Side-chain swaps in an antibody Fv modelled against a DUF413 protein

The target was a DUF413 domain-containing protein from Alteromonadales: MELLHGFVKTSNFYDDINFPNGFNRSGHFTIQESELLTQVGRRLFVLEQGIDVPNNQVEQNFLQTCNHEKDSETKVERLWQKYKKLTQKRAIHTLSATAKSTNQDNYSETEDSY

The starting Fv, numbered sequentially along each chain, was: VH: QVQLQQSDAELVKPGASVKISCKASGYISANKERHWAKQKPEQGLEWIGYINLRTGATKYNEKFKGKATLTADKSSSTAYMQLNSLTSEDSAVYFCKRNFSLHWGQGTTLTVSS VL: DIQMTQSPASLSVSVGETVTITCRASENIGYDLAWYQQKQGKSPQLLVYARSWRIDGVPSRFSGSGSGTQYSLKINSLQSEDFGSYYCQHNSKKSVTFGGGTRLEIK

The two are predicted to dock like this:
């Protein structure tokens, strides 16, 4: 099992709905943050969504931050909380106001937290 | 090991009620929703609803309101689905799952027969 | 609620053929689309999530695509182990709905 930053290695993470020009060009992420999020973001998403189970202690610690059982302590953990905060807020406002990053209809309902 | 363990198959008479359980096994999971789906023999899948194990909040497919009641025991990570006023149309396999999930519960077969 | 129309309902195909399964949503659903494979007598297994992201270990002959209201799962060079049923699922903010399914039979 190959690891990257303590997480099971995956394909790159992209989010063209919330960040149509990429993470760095959004103005919210540094180049280093954008690279880290691209490298591990799929695995973080998979773990948080319950698609897969943690493979090791680093991943278990990450899930504890997702469950609010501990504060974010690592760069990855803080970066994911930053990403979630930005996309939760943006998803709510963007879905009600615009569909510029996809051909999604405007809709004004239900919160959807990742 | 199996991440979601469902209760055993049931054989019941028309008009009865049944309660099916779905217990999460010993991994940490950030996904707080437990979803239920119905599949009649050689037919497709129907979503029944979900329960949020953290908050107790539920959402139902309109088709299943009054038929299904979703509850949970947070301390045991167990979700329950009660099906009422059973008819032969309720004979099916019932699955539990997290939102997007690599594996579903193993399924609980319900047979409603005179 | 959002409706999902999946087609075709069934196919009989030979090993080596390329297959495309389509799901059409009644509204835009963005990235909120997954594809499952179900073998007879088993629970469904996730192949593709977020429209096009293959679960690691899923062969590259499976690819998901689409946007807005139309989504596809393509299987290049079909293998004998690929037979079974396929379902799309969305969980957009309004509801969770499955497509009607596609039974893929291999001769």
């Amino acid at each position: 099992m190959e690891l990257l930053h303590g997480f099971v290695k995956t394909s790159n993470f992209y989010d063209d709905i919330n960040f149509p020009n990429g993470f760095n060009r959004s103005g919210h992420f540094t180049i280093q943050e954008s690279e880290l999020l691209t490298q591990v973001g799929r695995r973080l998403f998979v773990l948080e969504q319950g698609i897969d189970v943690p493979n090791n202690q680093v991943e278990q610690n990450f899930l504890q931050t997702c469950n609010h059982e501990k504060d974010s302590e690592t760069k990855v953990e803080r970066l994911w909380q930053k990403y979630k905060k930005l996309t939760q807020k943006r998803a709510i406002h963007t879905l009600s106001a615009t569909a510029k990053s996809t051909n999604q209809d405007n809709y004004s309902e239900t919160e959807d937290s990742y | 090991q199996v991440q979601l363990q469902q209760s055993d198959a049931e054989l019941v008479k028309p008009g009865a009620s049944v309660k099916i359980s779905c217990k999460a096994s010993g991994y940490i999971s950030a996904n707080k929703e437990r979803h239920w789906a119905k599949q009649k023999p050689e037919q497709g899948l129907e979503w029944i609803g979900y329960i949020n194990l953290r908050t107790g909040a539920t959402k139902y497919n309109e088709k299943f309101k009054g038929k299904a009641t979703l509850t949970a025991d947070k301390s045991s990570s167990t979700a329950y689905m009660q099906l009422n006023s059973l008819t032969s149309e309720d004979s099916a396999v019932y699955f539990c799952k997290r939102n997007f999930s690599l594996h579903w519960g193993q399924g609980t077969t319900l047979t409603v027969s005179s | 609620d959002i409706q999902m129309t999946q087609s075709p309902a069934s196919l009989s195909v030979s090993v080596g053929e390329t297959v495309t399964i389509t799901c059409r949503a009644s509204e835009n659903i963005g990235y909120d689309l997954a594809w499952y494979q179900q073998k007879q007598g088993k629970s469904p297994q996730l192949l593709v999530y977020a429209r096009s992201w293959r679960i690691d270990g899923v062969p590259s002959r499976f690819s998901g695509s689409g946007s807005g209201t139309q989504y596809s799962l393509k299987i290049n060079s079909l293998q004998s182990e690929d037979f079974g049923s396929y379902y799309c699922q969305h969980n957009s903010k309004k509801s969770v709905t499955f497509g009607g399914g596609t039974r893929l039979e291999i001769k």

All structures and binding effects here were predicted by computer, not measured at the bench.

The first round made the swap VL W53->F in CDR-L2, where the tryptophan lay against target F13, R42 and F45. The change was predicted to favor binding and gave the new working design. The phenylalanine kept F13 and R42 but gave up F45 as the pose shifted. Perhaps the smaller ring let the Fv settle more comfortably.

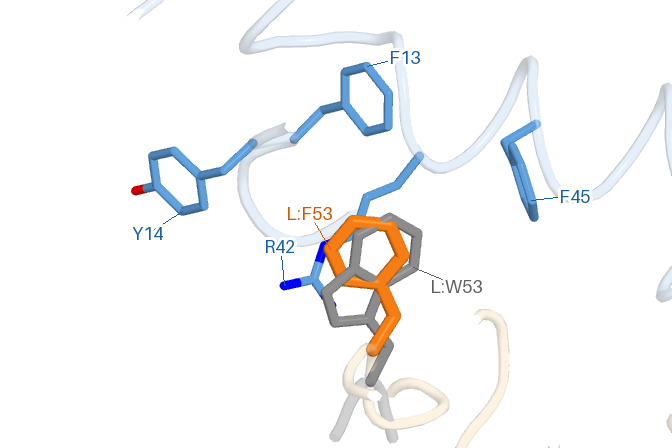
VL W53->F by target F13, Y14, R42 and F45, with the old side chain gray, the new one orange and target residues blue. Here and below, any dashes link polar atoms that lie close in one sampled model; the text counts only contacts that most of the models share.

Round two tried VL G30->W at a CDR-L1 glycine with no consistent target contact. The result was a worse predicted binder, and it was dropped. It could not be placed reliably on the target, leaving the cause unclear, though the loop may need glycine's flexibility or small size.

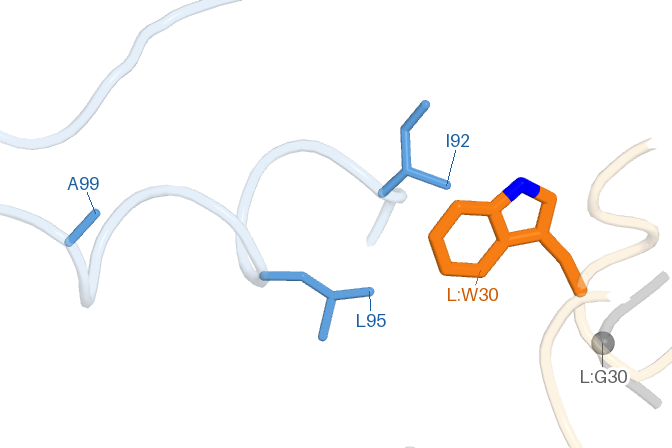
VL G30->W with target I92, L95 and A99.

Next came VH A30->L in CDR-H1, where the alanine rested on target L63. This variant was modelled as roughly equivalent to the working design and was not kept. The pose moved, but leucine found the same partner, so the extra carbons apparently added little.

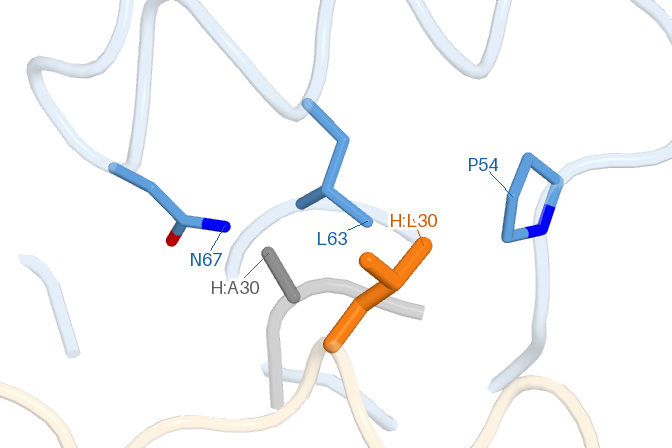
VH A30->L with target P54, L63 and N67.

In round four, VH N99->Y replaced a CDR-H3 asparagine that grazed target Q49 and Y114. Predicted affinity stood about level with the working design's, and the asparagine stayed. In the shifted pose the tyrosine only brushed Q49, suggesting that the ring had little to lie against.

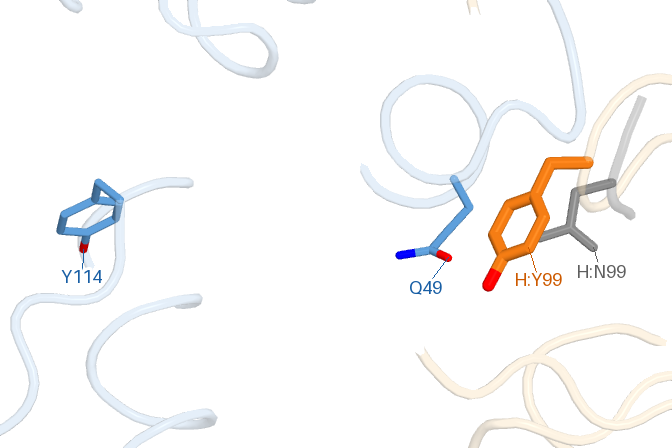
VH N99->Y with target Q49 and Y114.

Round five made VL F53->N, removing the ring that sat on target F13 and R42. The modelled interface was plausibly less stable, so the phenylalanine remained. The asparagine hydrogen-bonded to R42, and the Fv moved so that VH F100 met target Q49. These gains probably could not repay the lost aromatic packing.

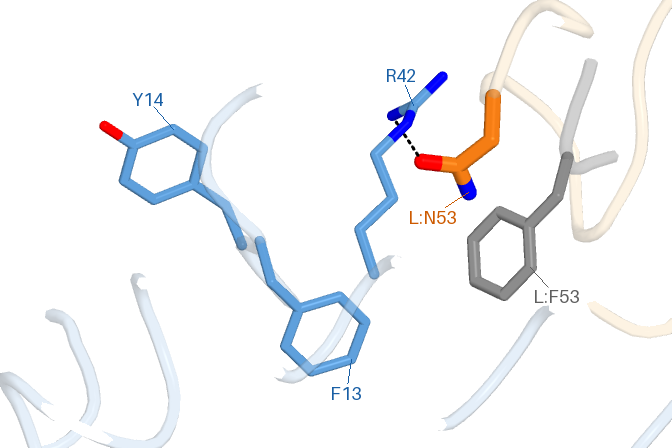
VL F53->N with target F13, Y14 and R42.

Round six combined VL F53->I, again at target F13 and R42, with VL I55->Y, whose isoleucine just reached target I51. The pair was predicted to disfavor binding and was discarded. No dependable pose emerged, and neither swap could be blamed individually.

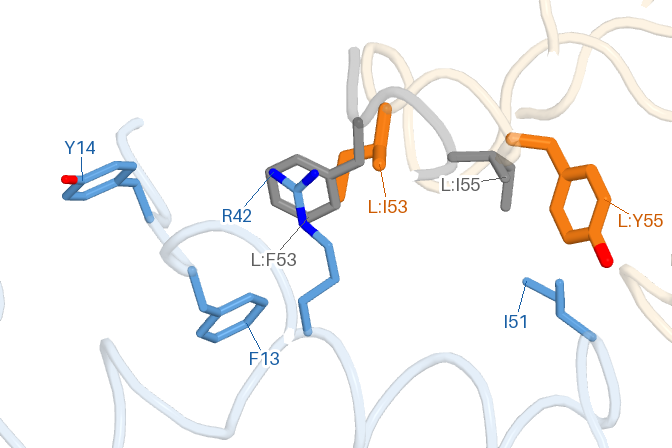
VL F53->I and VL I55->Y with target F13, Y14, R42 and I51.

The seventh round tried VL N91->W in CDR-L3, where the asparagine leaned on target Y114. Computed binding hardly changed, and the swap was left behind. The pose shifted, and the indole lost Y114 and merely skimmed target Q49, so its large surface seemed to go unused.

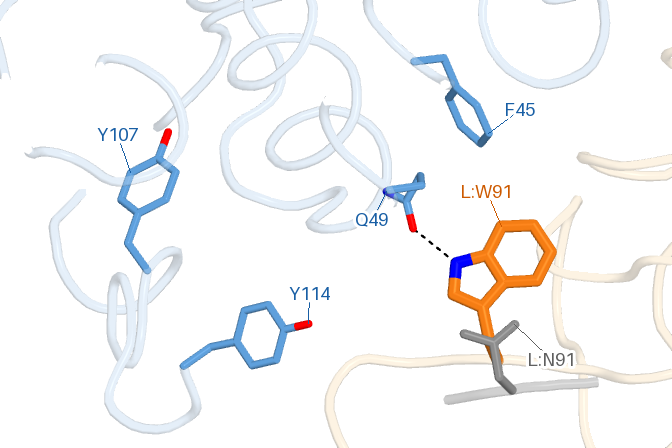
VL N91->W with target F45, Q49, Y107 and Y114.

Round eight was VH L102->P. This CDR-H3 leucine packed against target I51 and D52 and shared a main-chain hydrogen bond with I51. The variant was a weaker binder in the model and was rejected. Proline scarcely reached I51, although the altered pose brought VH A30 onto target E48. Lacking an amide hydrogen and leucine's reach, proline was probably ill suited to both the bond and the packing.

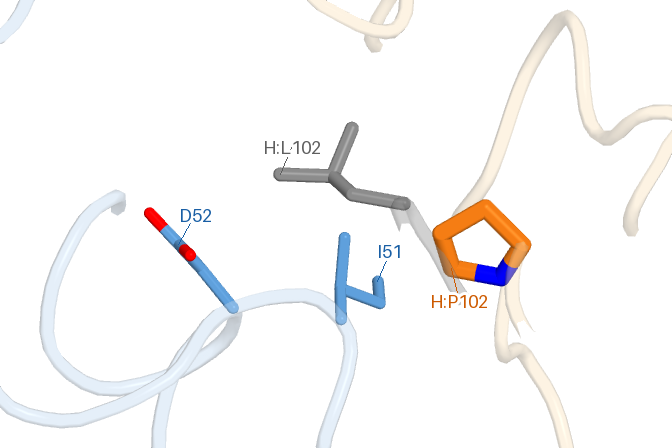
VH L102->P with target I51 and D52.

Round nine made VH S101->L at the neighboring serine, which lightly touched target I51. Predicted affinity fell below that of the working design, which stayed as it was. The leucine only grazed target G50, while the shifted VH F100 picked up target Q49. These contacts did not clearly explain the loss.

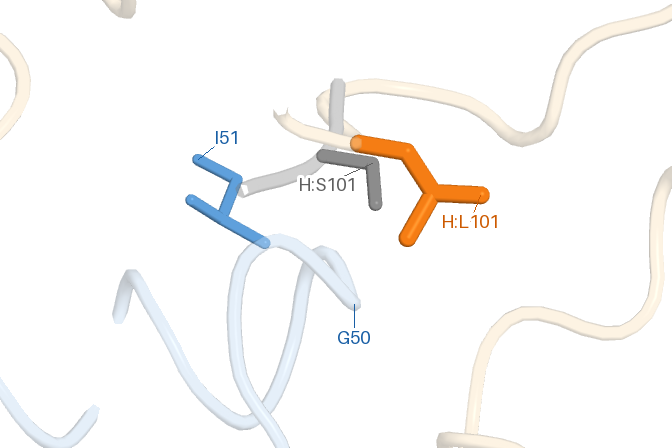
VH S101->L with target G50 and I51.

In round ten came VH N31->F. This CDR-H1 asparagine had initially hydrogen-bonded to the backbone of target Q49 but now had no regular partner. The predicted interface was plausibly as stable as before, and the swap was not adopted. The ring lay on target G50 and V53, while VH Y27 gained target Q60 and VH I28 gained V53. The Fv may simply have moved to a different, equally good fit.

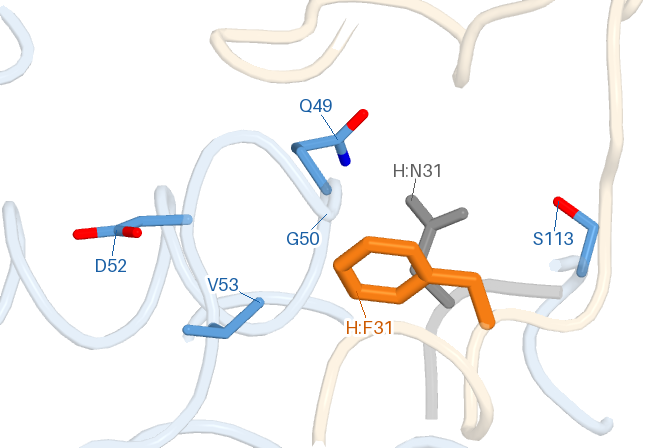
VH N31->F with target Q49, G50, D52, V53 and S113.

Round eleven paired VH L102->V, at target I51 and D52, with VL Y49->F, a framework position covering target F45, V46 and I51. Together they disfavored binding in the prediction and were set aside. The phenylalanine kept all three partners, whereas valine retained I51 packing but lost D52 and the main-chain bond. In the new pose VH A30 met target C66 and VH F100 met target Q49. The valine looked the likelier cause, but the missing tyrosine hydroxyl could also have mattered.

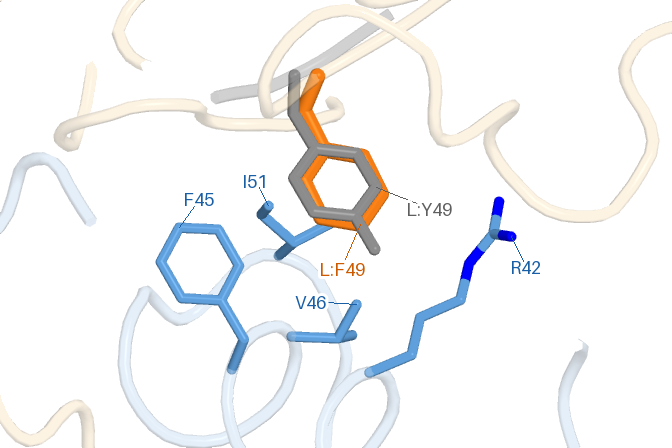
VL Y49->F with target R42, F45, V46 and I51.

Round twelve tried VL Y31->N in CDR-L1, where the tyrosine lay across target D15 and I17. This gave a better predicted binder, which became the working design. With a shift in pose, the asparagine still packed on I17 and now hydrogen-bonded to D15. A compact amide probably suited this acidic loop better than a bulky ring.

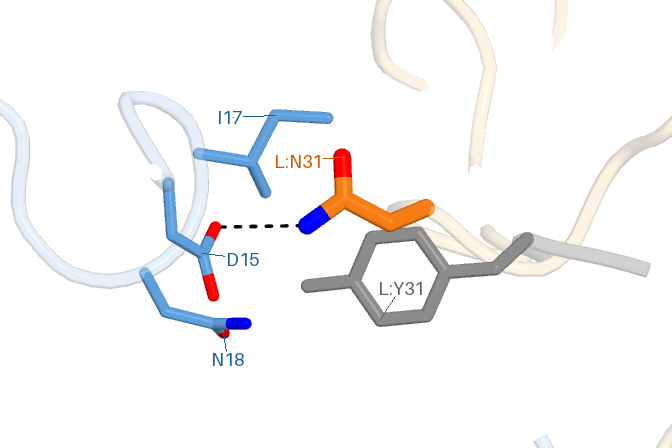
VL Y31->N with target D15, I17 and N18.

Round thirteen made VL N31->G, removing the side chain that met target D15 and I17. The variant was modelled as a far weaker binder, so the asparagine stayed. Glycine lost the D15 bond and hardly touched I17. As the Fv moved, target Y14 also lost a hydrogen bond from VL S52 and packing from VL F53. The asparagine thus seemed to help hold both light-chain loops in place.

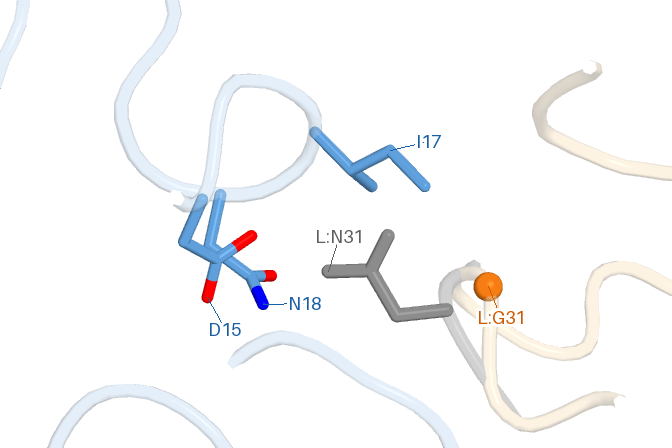
VL N31->G with target D15, I17 and N18.

Round fourteen joined VL D32->L, at a residue without lasting target contact, to VL R51->A, whose CDR-L2 arginine formed a salt bridge with target D16 and packed on I17. Expected affinity stood far below the working design's, and both swaps were dropped. There was no trustworthy pose to inspect. Losing the salt bridge was a reasonable suspect, but neither swap was tested alone.

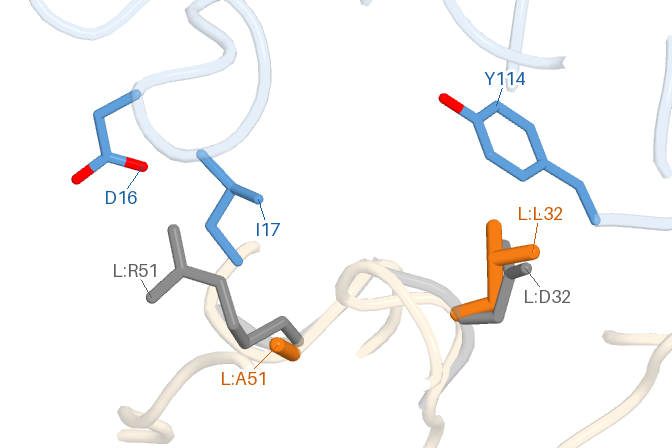
VL R51->A and VL D32->L laid onto the earlier design's pose, with target D16, I17 and Y114.

Round fifteen revisited VL F53->N, the ring now contacting target Y14 as well as F13 and R42. The modelled interface was plausibly much less stable, and the phenylalanine was retained. Asparagine again bonded to R42, but the pose shifted, parting VH L102 from target I51 and breaking the bond between VL S52 and Y14. The penalty may have grown because more of the interface now depended on the ring.

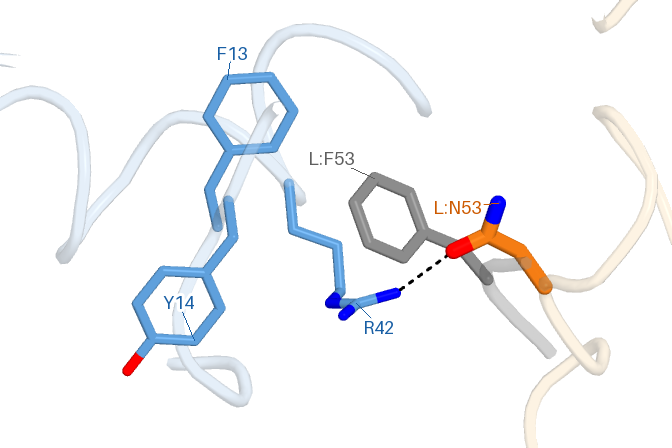
VL F53->N with target F13, Y14 and R42.

Round sixteen combined VH N31->K, where the asparagine now rested on target Q49, with VH F100->W, whose CDR-H3 phenylalanine sat on target I51. The pair was predicted to favor binding and was carried into the working design. In the adjusted pose, lysine packed on target Y114 and tryptophan spanned target F45, Q49 and I51. The broader ring plausibly covered more nonpolar surface, and lysine may have suited the acidic tail, but their contributions could not be separated.

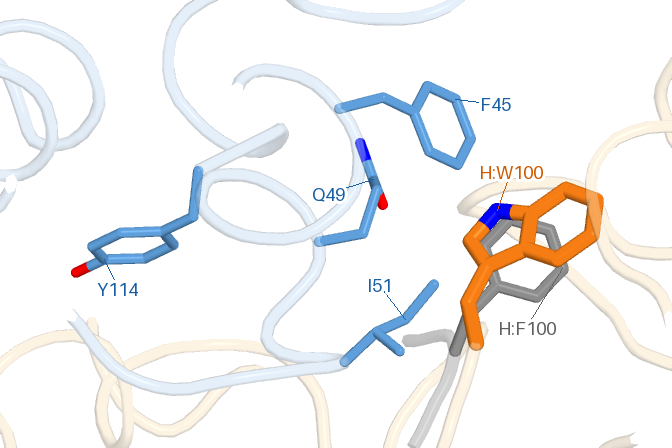
VH F100->W with target F45, Q49, I51 and Y114.

Round seventeen tried VH A30->L, the alanine now lacking a stable partner, with VH L102->K, the leucine now packing only on target I51. Predicted binding was essentially unchanged, and neither was kept. The new leucine just brushed target N67, while lysine still lay on I51, its long aliphatic stem presumably standing in for leucine.

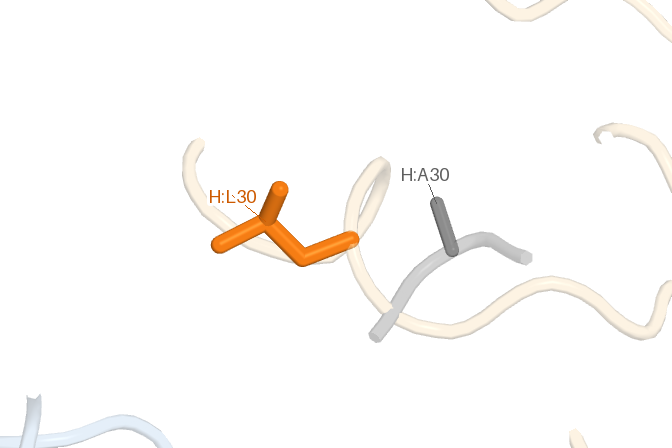
VH A30->L, with no target residue close enough to be drawn.

The best design overall came from round sixteen and carried VL W53->F, VL Y31->N, VH N31->K and VH F100->W. It was predicted to bind far better than the starting Fv, with a confidently modelled interface.

Its sequence was: VH: QVQLQQSDAELVKPGASVKISCKASGYISAKKERHWAKQKPEQGLEWIGYINLRTGATKYNEKFKGKATLTADKSSSTAYMQLNSLTSEDSAVYFCKRNWSLHWGQGTTLTVSS VL: DIQMTQSPASLSVSVGETVTITCRASENIGNDLAWYQQKQGKSPQLLVYARSFRIDGVPSRFSGSGSGTQYSLKINSLQSEDFGSYYCQHNSKKSVTFGGGTRLEIK

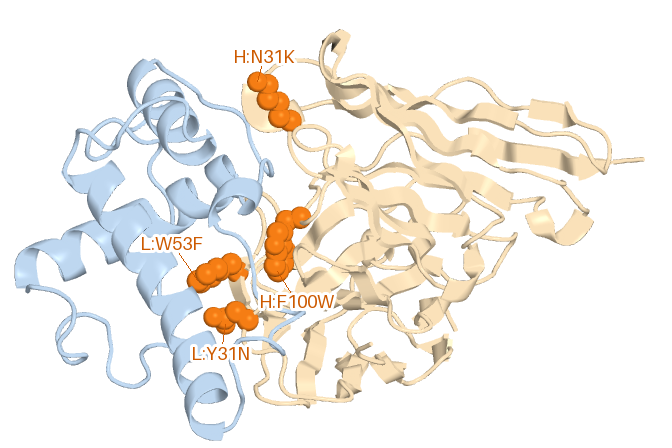
The whole final complex, with the target pale blue, the binder pale orange and side chains differing from the start as orange spheres.

Taken together, the predictions favored a binder that met the target's F13 to I17 loop with closely matched chemistry. That meant phenylalanine at VL 53 against target F13, Y14 and R42, asparagine at VL 31 bonding to target D15, and probably arginine at VL 51 pairing with target D16.

The target's nonpolar patch of F45, V46 and I51 was best covered by aromatic and aliphatic side chains: VL Y49 and VH W100, supported by VL L46, VL A50 and a long side chain at VH 102. Nearby, VH Y27 lay on target V53 and P54, and VH K32 bonded to the backbone of target E48. The acidic tail met basic residues, with VH K31 on target Y114, VH R54 paired with target D112, and VL K93 and K94 at target S113 and D105, though none was tested singly.

The predictions argued against asparagine at VL 53, glycine at VL 31, proline at VH 102, and bulk at VL 30 or VH 101. Larger side chains at VH 30, VH 99 and VL 91 brought no computed benefit.